# Tuning a minibinder against the thioesterase THEM4

The target is acyl-coenzyme A thioesterase THEM4 from an unclassified Zixibacteria organism: MLEVARYSGCFVCGQKNDIGLKARFFFKDGKAVTEYTAEKRFEGYHGVFHGGITATLLDEVMIKALLAKDIYALTVELTVRFHKTVHVGQKLKLTGRVEKSKGRLYVTSGEVTSDDGELVATATGKYLEVKGDMKNKLLESLET

The starting binder has 63 residues: DYEKLLNPDAEADMEVTIRDLDDGKVVFREIYRALVKDPRLVLIFALSKFGFPGTEHTFRILA

Co-folded model of the target and the binder:
């Protein structure tokens, strides 16, 4: 199991973002994986974990499945289906995988399960592989 | 064609829609303009109010 690279200032994975999630991502068995505890500081409604944080974690875990394969990309579409409420304090497991590609466009899927075994959210994503100046910007952002 | 989005300083309109999964109707649609290289604020703000079970949220760059 290899840890997937991080962008130093990224809200989700960056270690230099003082207010970020500092989530770590690993690649195993064709999937990017991460775990994240639904922290109270990201409470939305009383006792409920903010849905936007769940969505950004899904976006990250899916794009990490590309990054683990040395594919640098931008998010061009993200669809999230919320199935169950995530409560503050719940431990989440997130997975993402590449489903298919055509040219530089990659289609992914992702899911979030809680530590009680419930499927709480699912996602699909579309990511555009970058080149040239945009790829250089992503490379410059990598944590060393 | 997404080629113009490869400019590091590119901005684009970004559409967020929310669909009620019971009847398939779109119940929310807004368009935001942001930098293509960092859509994360749009994702967080647009989805912050709309994580209710039984809904589908779609973010899409309007190229």
């Amino acid at each position: 199991m290899l840890e997937v690279a991080r962008y130093s200032g990224c809200f989700v994975c960056g270690q230099k973002n003082d207010i970020g999630l500092k989530a770590r991502f690993f690649f195993k068995d064709g999937k990017a994986v991460t775990e994240y505890t639904a922290e109270k500081r990201f409470e939305g409604y009383h006792g409920v974990f903010h849905g936007g944080i769940t969505a950004t974690l899904l976006d990250e875990v899916m794009i990490k499945a590309l990054l683990a394969k040395d594919i640098y990309a931008l998010t061009v579409e993200l669809t999230v289906r919320f199935h169950k409420t995530v409560h503050v304090g719940q431990k989440l497991k997130l997975t993402g995988r590449v489903e298919k590609s055509k040219g530089r466009l990659y289609v992914t899927s992702g899911e979030v399960t809680s530590d009680d075994g419930e499927l709480v959210a699912t996602a699909t994503g579309k990511y555009l592989e970058v080149k040239g100046d945009m790829k250089n910007k992503l490379l410059e952002s990598l944590e060393t | 064609d997404y080629e113009k989005l490869l400019n590091p300083d590119a901005e684009a309109d970004m559409e967020v829609t929310i669909r009620d999964l019971d009847d398939g109707k779109v119940v929310f649609r807004e368009i935001y303009r942001a930098l293509v290289k960092d859509p994360r604020l749009v994702l967080i703000f647009a989805l912050s109010k709309f994580g209710f079970p039984g809904t589908e949220h779609t973010f899409r760059i309007l190229a």

The site centres on a target strand, V76 to F82, which pairs with binder residues 54 to 61 through backbone hydrogen bonds. Alongside, the binder's second helix meets a target helix bearing A55, T56, D59 and E60, while its first helix and the following loop reach target residues between L128 and K137.

All structures and binding outcomes here are computed, and none is measured. Each variant is built on and compared with the parent, the best design so far.

## S48E

Does S48E give better predicted affinity than the parent has? No, about equal. In a binder loop, S48 rests against target H50, which glutamate only grazes, so that contact seems to matter little. The starting design remains the parent.

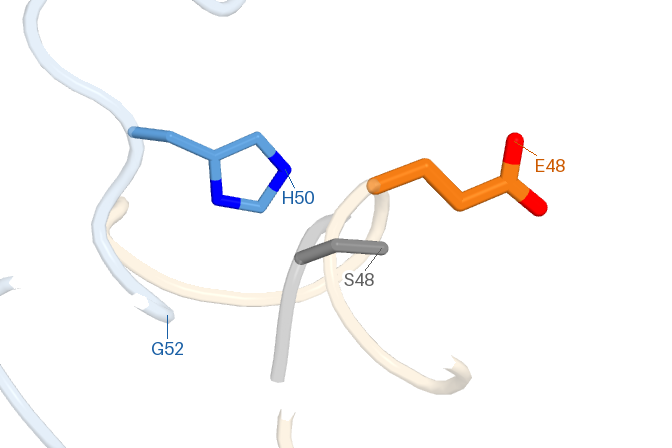
S48E near target H50 and G52, with the old side chain gray, the new one orange and target residues blue. Only one of the repeated predictions is pictured each time, with dashes for its possible hydrogen bonds; only those that persist from model to model count as bonds in the text.

## G51M/E56A

Is the modelled binding of G51M/E56A stronger or weaker? Weaker. The binder's new methionine fills space against target G51, G52 and F82, but alanine on the pairing strand gives up the salt bridge to target R81 and contact with target T79. That loss may outweigh the added packing, or the loop may need glycine's flexibility. Neither substitution is kept.

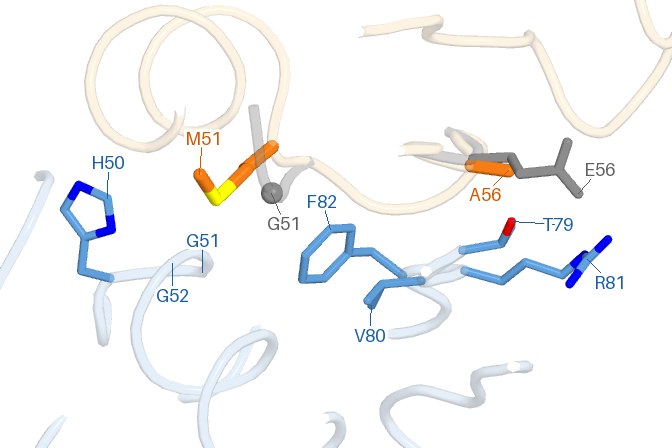
G51M/E56A with target G51, G52, T79, R81 and F82.

## F59Y

Is the predicted effect of F59Y on affinity enhancing, neutral or detrimental? Detrimental. Binder F59 lies across target T75, E77 and L78, whereas tyrosine retains only the packing and backbone bond with target L78. Its added hydroxyl may be hard to accommodate here, and the parent stands.

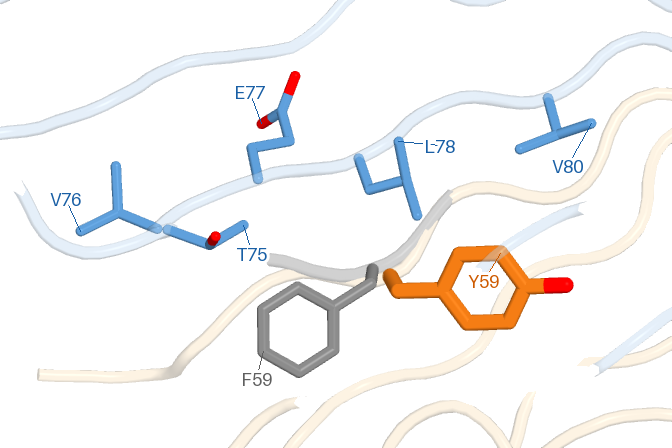
F59Y beside target T75, E77 and L78.

## P53L/T55W

Can P53L/T55W be expected to help engage the target? No, it is predicted to be highly detrimental and is discarded. In the parent, binder P53 touches target H83 and K84, and binder T55 bonds through its backbone to target F82. The variant cannot be placed reliably, so its contacts are unknown. Tryptophan may crowd this end of the strand, though losing proline could also contribute.

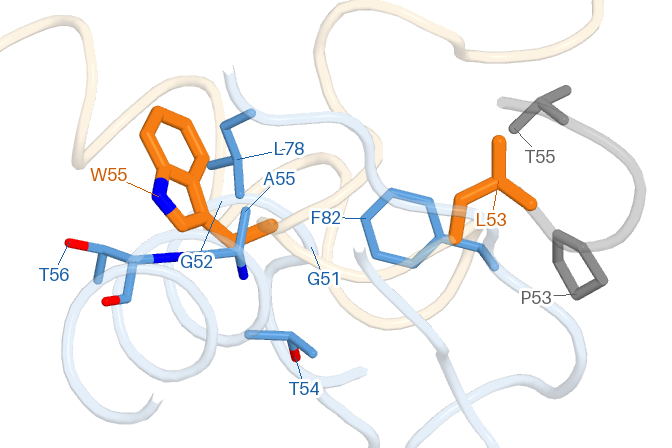
P53L/T55W laid onto the parent's pose, near target G52, A55, L78 and F82.

## S48N/I61Q

Does S48N/I61Q gain or lose computed affinity? It loses affinity and is dropped. Binder N48 makes a hydrogen bond involving the backbone with target H50. Binder Q61 keeps the strand pairing with target V76 but lacks isoleucine's packing against it. A polar amide plausibly suits valine less well, although the substitutions are not tested apart.

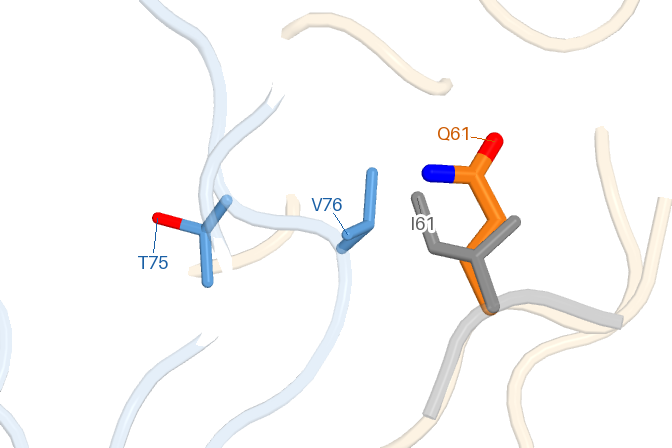
I61Q beside target T75 and V76.

## P53I

Does P53I improve on the parent's predicted affinity? No, affinity is poorer. Isoleucine preserves the loop's contacts with target H83 and K84 and even reaches target T85, while binder R40 loses its hydrogen bond to target T56. Proline, which stays, may matter because its rigid ring shapes the entry to the pairing strand.

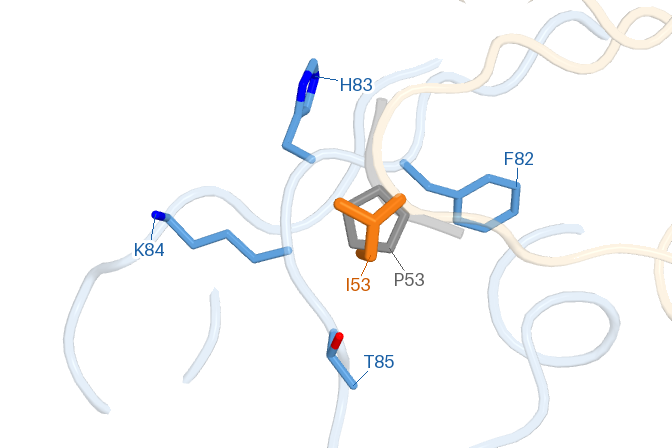
P53I with target H83, K84 and T85.

## E3Y/E56S

Which word fits the expected binding of E3Y/E56S, stronger or weaker? Weaker. In the binder's first helix, tyrosine forfeits the salt bridge to target K131 and finds no lasting partner. Serine still touches target R81, but has no charge to pair with it and no longer reaches target T79. Either loss could be responsible, and both glutamates stay.

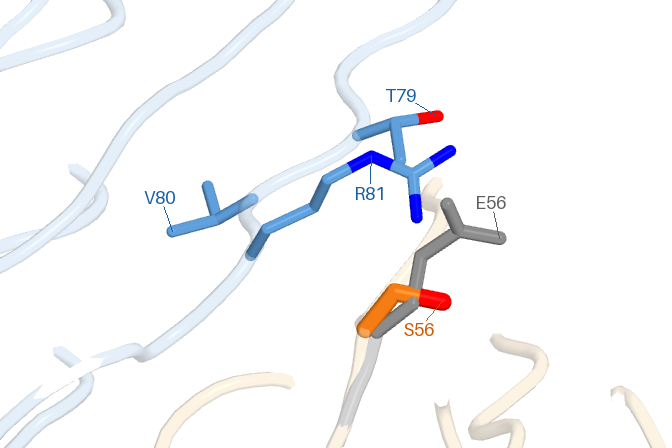
E56S opposite target T79, V80 and R81.

## K49H

Would you class K49H as enhancing, neutral or detrimental for modelled affinity? Neutral. The binder's loop lysine only skims target Y45, and histidine makes no consistent contact, so little appears to be at stake. The parent is unchanged.

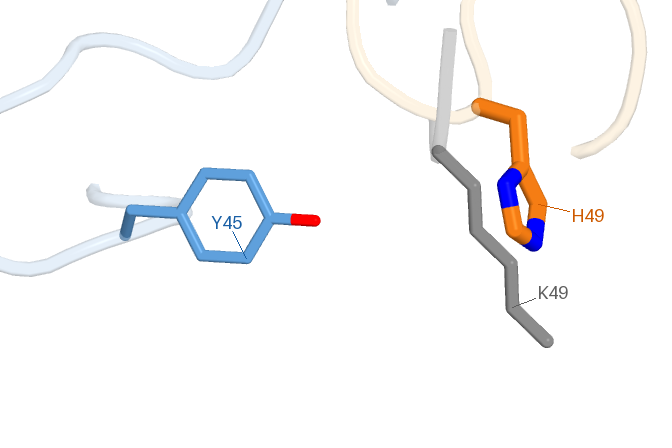
K49H near target Y45.

## S48E/F59L

Can S48E/F59L be regarded as beneficial for predicted binding? No, it is inconsequential and is not adopted. Binder E48 trades contact with target H50 for a hydrogen bond involving the backbone with target Y45. Binder L59 keeps its backbone bond to target L78 but sheds the ring's packing. New contacts, such as binder L43 against target A55, may compensate.

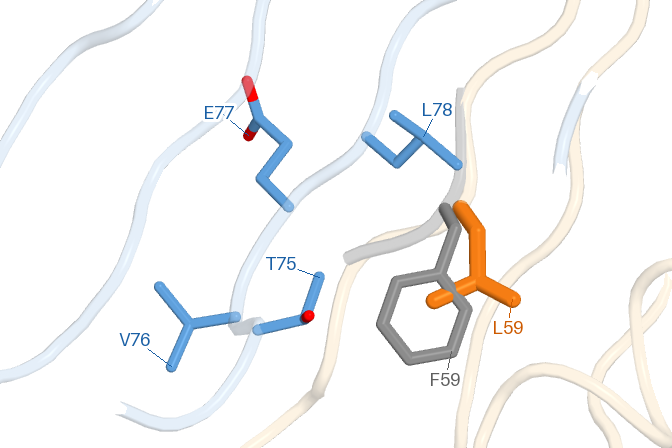
F59L along target T75 to L78.

## N7V

Is N7V predicted to gain or lose affinity? Neither, it is about unchanged. Both asparagine and valine merely brush target M134, suggesting that this binder loop position is too peripheral for a hydrophobic group to pay off. The starting design is still the parent.

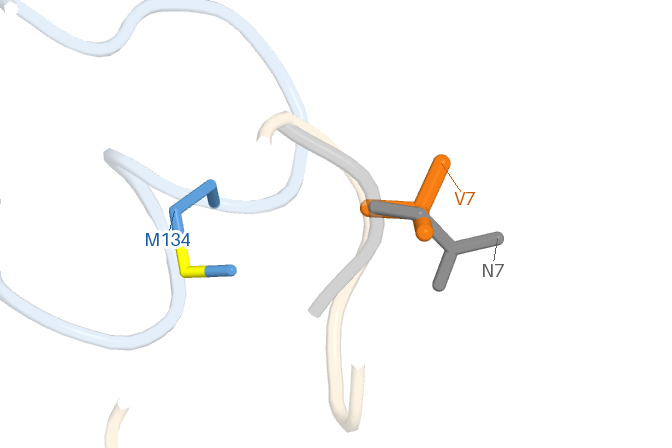
N7V near target M134.

## H57F

Does H57F give better computed affinity than the parent has? Yes, and this variant becomes the parent. Phenylalanine maintains the strand's backbone bond to target V80, although histidine's contact with target F82 disappears. Nearby, binder F59 now meets target V76. A nonpolar ring may suit the hydrophobic surroundings of target L78 and V80, but the contact changes alone do not explain the gain.

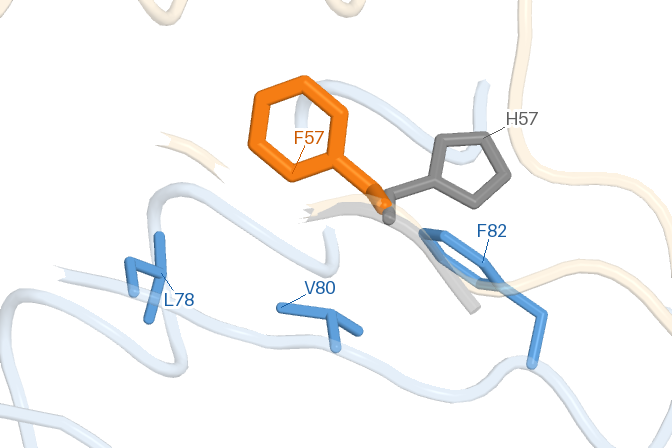
H57F among target L78, V80 and F82.

## Y2Q/E56D

Does Y2Q/E56D make predicted binding stronger or weaker? Much weaker, so it is set aside. In this parent, binder Y2 spreads over target V76, L105 and L128, while glutamine reaches only the last of these. Binder E3 also loses its current salt bridge, to target R104. Aspartate still pairs with target R81 but no longer touches target T79. Lost packing at either substituted position is a plausible cause.

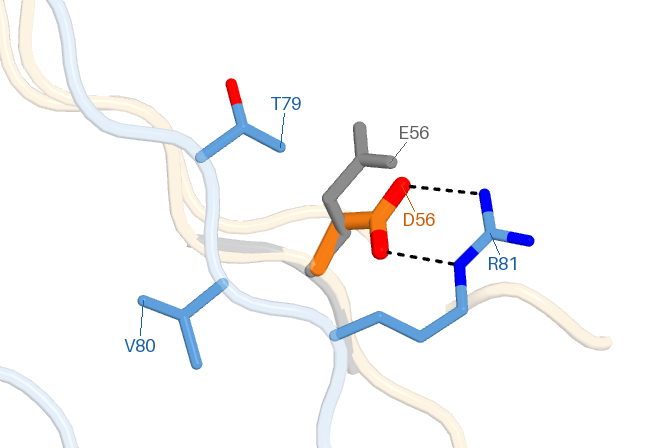
E56D opposite target T79, V80 and R81.

## L43I/L47N

Is L43I/L47N enhancing, neutral or detrimental for computed affinity? Enhancing, and both substitutions join H57F in the parent. In the binder's second helix, I43 holds on to target L78 and adds target A55 and T56. Binder N47 touches target G51 as well as G52, and binder R40 regains its hydrogen bond to target T56. The helix may sit more snugly against this glycine-rich patch, though neither substitution can be credited alone.

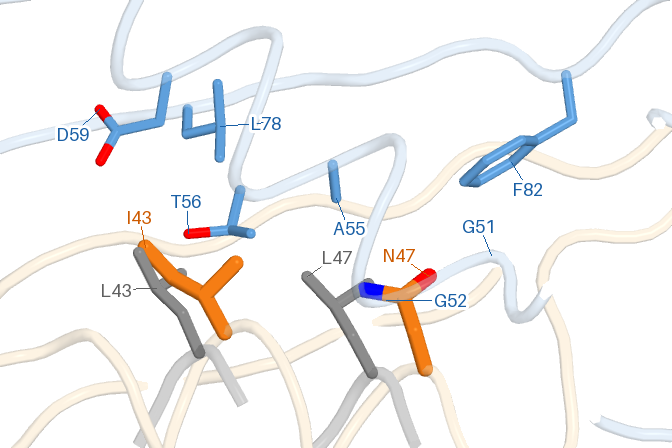
L43I/L47N with target G51, G52, A55, T56 and L78.

## R40H/F59L

Is R40H/F59L expected to benefit engagement of the target? No, it makes little difference. Histidine gives up arginine's salt bridges to target D59 and E60, and leucine retains just the backbone bond to target L78. Meanwhile binder I43, I44 and F57 gain contact with target D59, I53 and L78, respectively. This packing may offset the lost charge pairing. The parent stays.

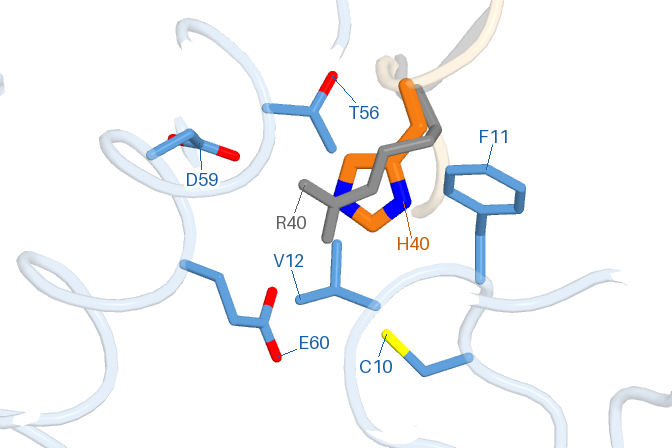
R40H near target F11, V12, T56, D59 and E60.

## S48R/E56Q

Does modelled affinity rise or fall with S48R/E56Q? Neither, and the variant is not kept. Binder R48 finds no stable partner, where serine had little contact to lose. Binder Q56 still lies against target T79 and R81, with a hydrogen bond replacing the salt bridge. Reach and polarity may therefore count for more than charge here.

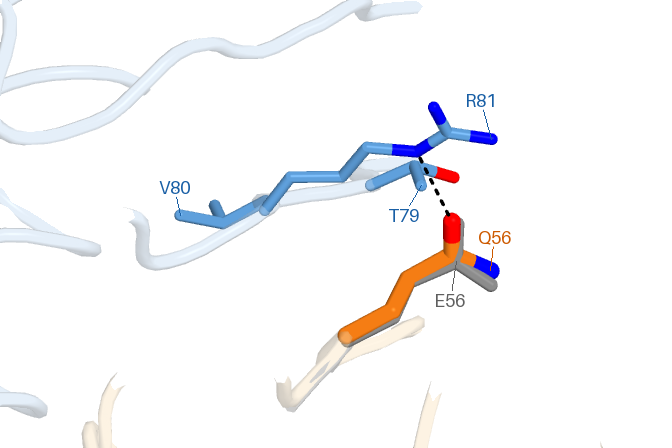
E56Q opposite target T79, V80 and R81.

## L21M/F59L

Does L21M/F59L have better predicted affinity than the parent? Yes, and it becomes the new parent. Binder M21 leans from its loop onto target R81, as leucine did. Binder L59 keeps the backbone bond to target L78 without the ring's packing, while binder I43 and I44 add contacts with target D59 and I53. The other variants carrying F59L come out level, which hints at a role for flexible methionine, but nothing isolates it.

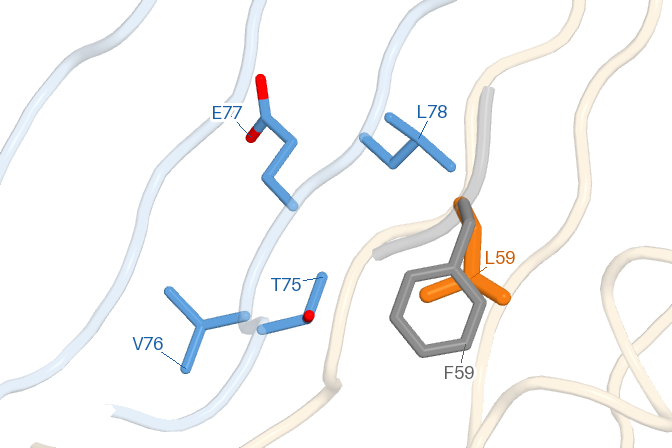
F59L beside target T75, V76, E77 and L78.

## F57L/R60I

Is the computed binding of F57L/R60I stronger or weaker? Far weaker, so the parent is retained. Leucine preserves the backbone bond to target V80 but loses phenylalanine's packing against target L78 and V80. Binder I60 gains firmer contact with target E77, yet removes a positive charge near that acid, and binder T58 loses its hydrogen bond to target T79. An underfilled hydrophobic patch is one possible cause.

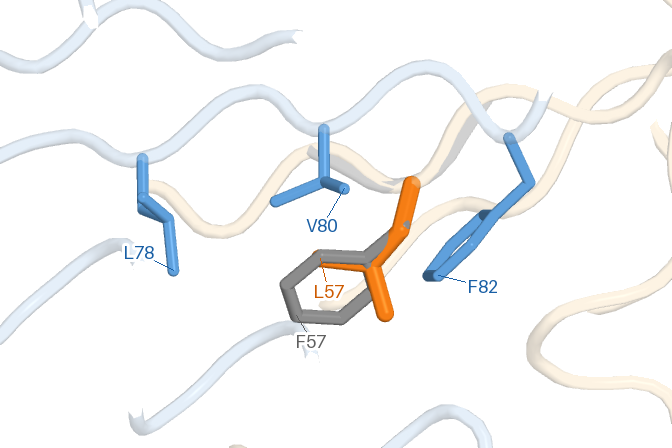
F57L among target L78, V80 and F82.

## G51V/I61F

How would you class the predicted effect of G51V/I61F on affinity: enhancing, neutral or detrimental? Strongly detrimental, and it is discarded. Binder V51 presses against the target's own G51, while binder F61 adds target T75 to its contacts with target V76. Those additions do not explain the drop. Extra bulk at either end of the strand may shift the fit, since binder F57 loses contact with target L78.

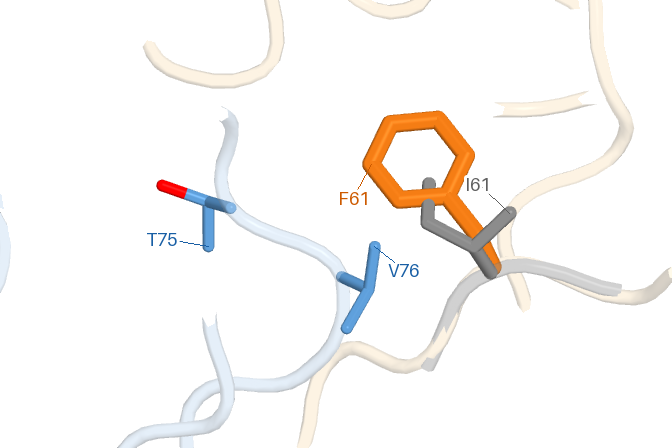
I61F beside target T75 and V76.

## What this target wants from a binder

The best design carries L21M/L43I/L47N/H57F/F59L and is predicted to bind far better than the start, with a confidently modelled interface: DYEKLLNPDAEADMEVTIRDMDDGKVVFREIYRALVKDPRLVIIFANSKFGFPGTEFTLRILA

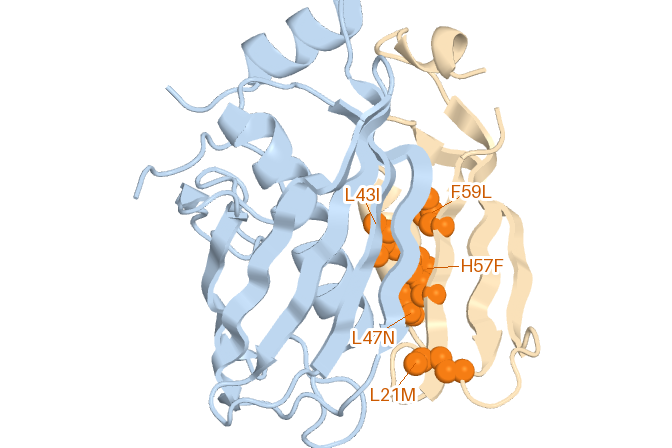
The final complex, with the target pale blue, the binder pale orange and side chains that differ from the start as orange spheres.

The predictions favor a binder strand whose backbone pairs with target V76, L78, V80 and F82. On that strand, phenylalanine at 57 is the only gain traced to a single substitution. Leucine serves at binder position 59 and isoleucine at 61. Position 56 appears to want glutamate or glutamine, long and polar enough to touch target T79 while bonding to target R81, which binder M21 also contacts.

Around the strand, the models favor binder I43 and N47 together against the target helix, Y2 over target V76 and L128, and the original G51 and P53 in the binder's loop. Binder R40 pairs with target D59 and E60, though its replacement is tolerated alongside F59L. Binder positions 7, 48 and 49 show no benefit from the substitutions tried.

The predictions argue against tyrosine at binder position 59 and isoleucine at 53. With less certainty, because the substitutions come in pairs, they also discourage shortening residue 56, removing the rings at 2 or 57, adding bulk at 51 or 55, and making 61 polar or aromatic.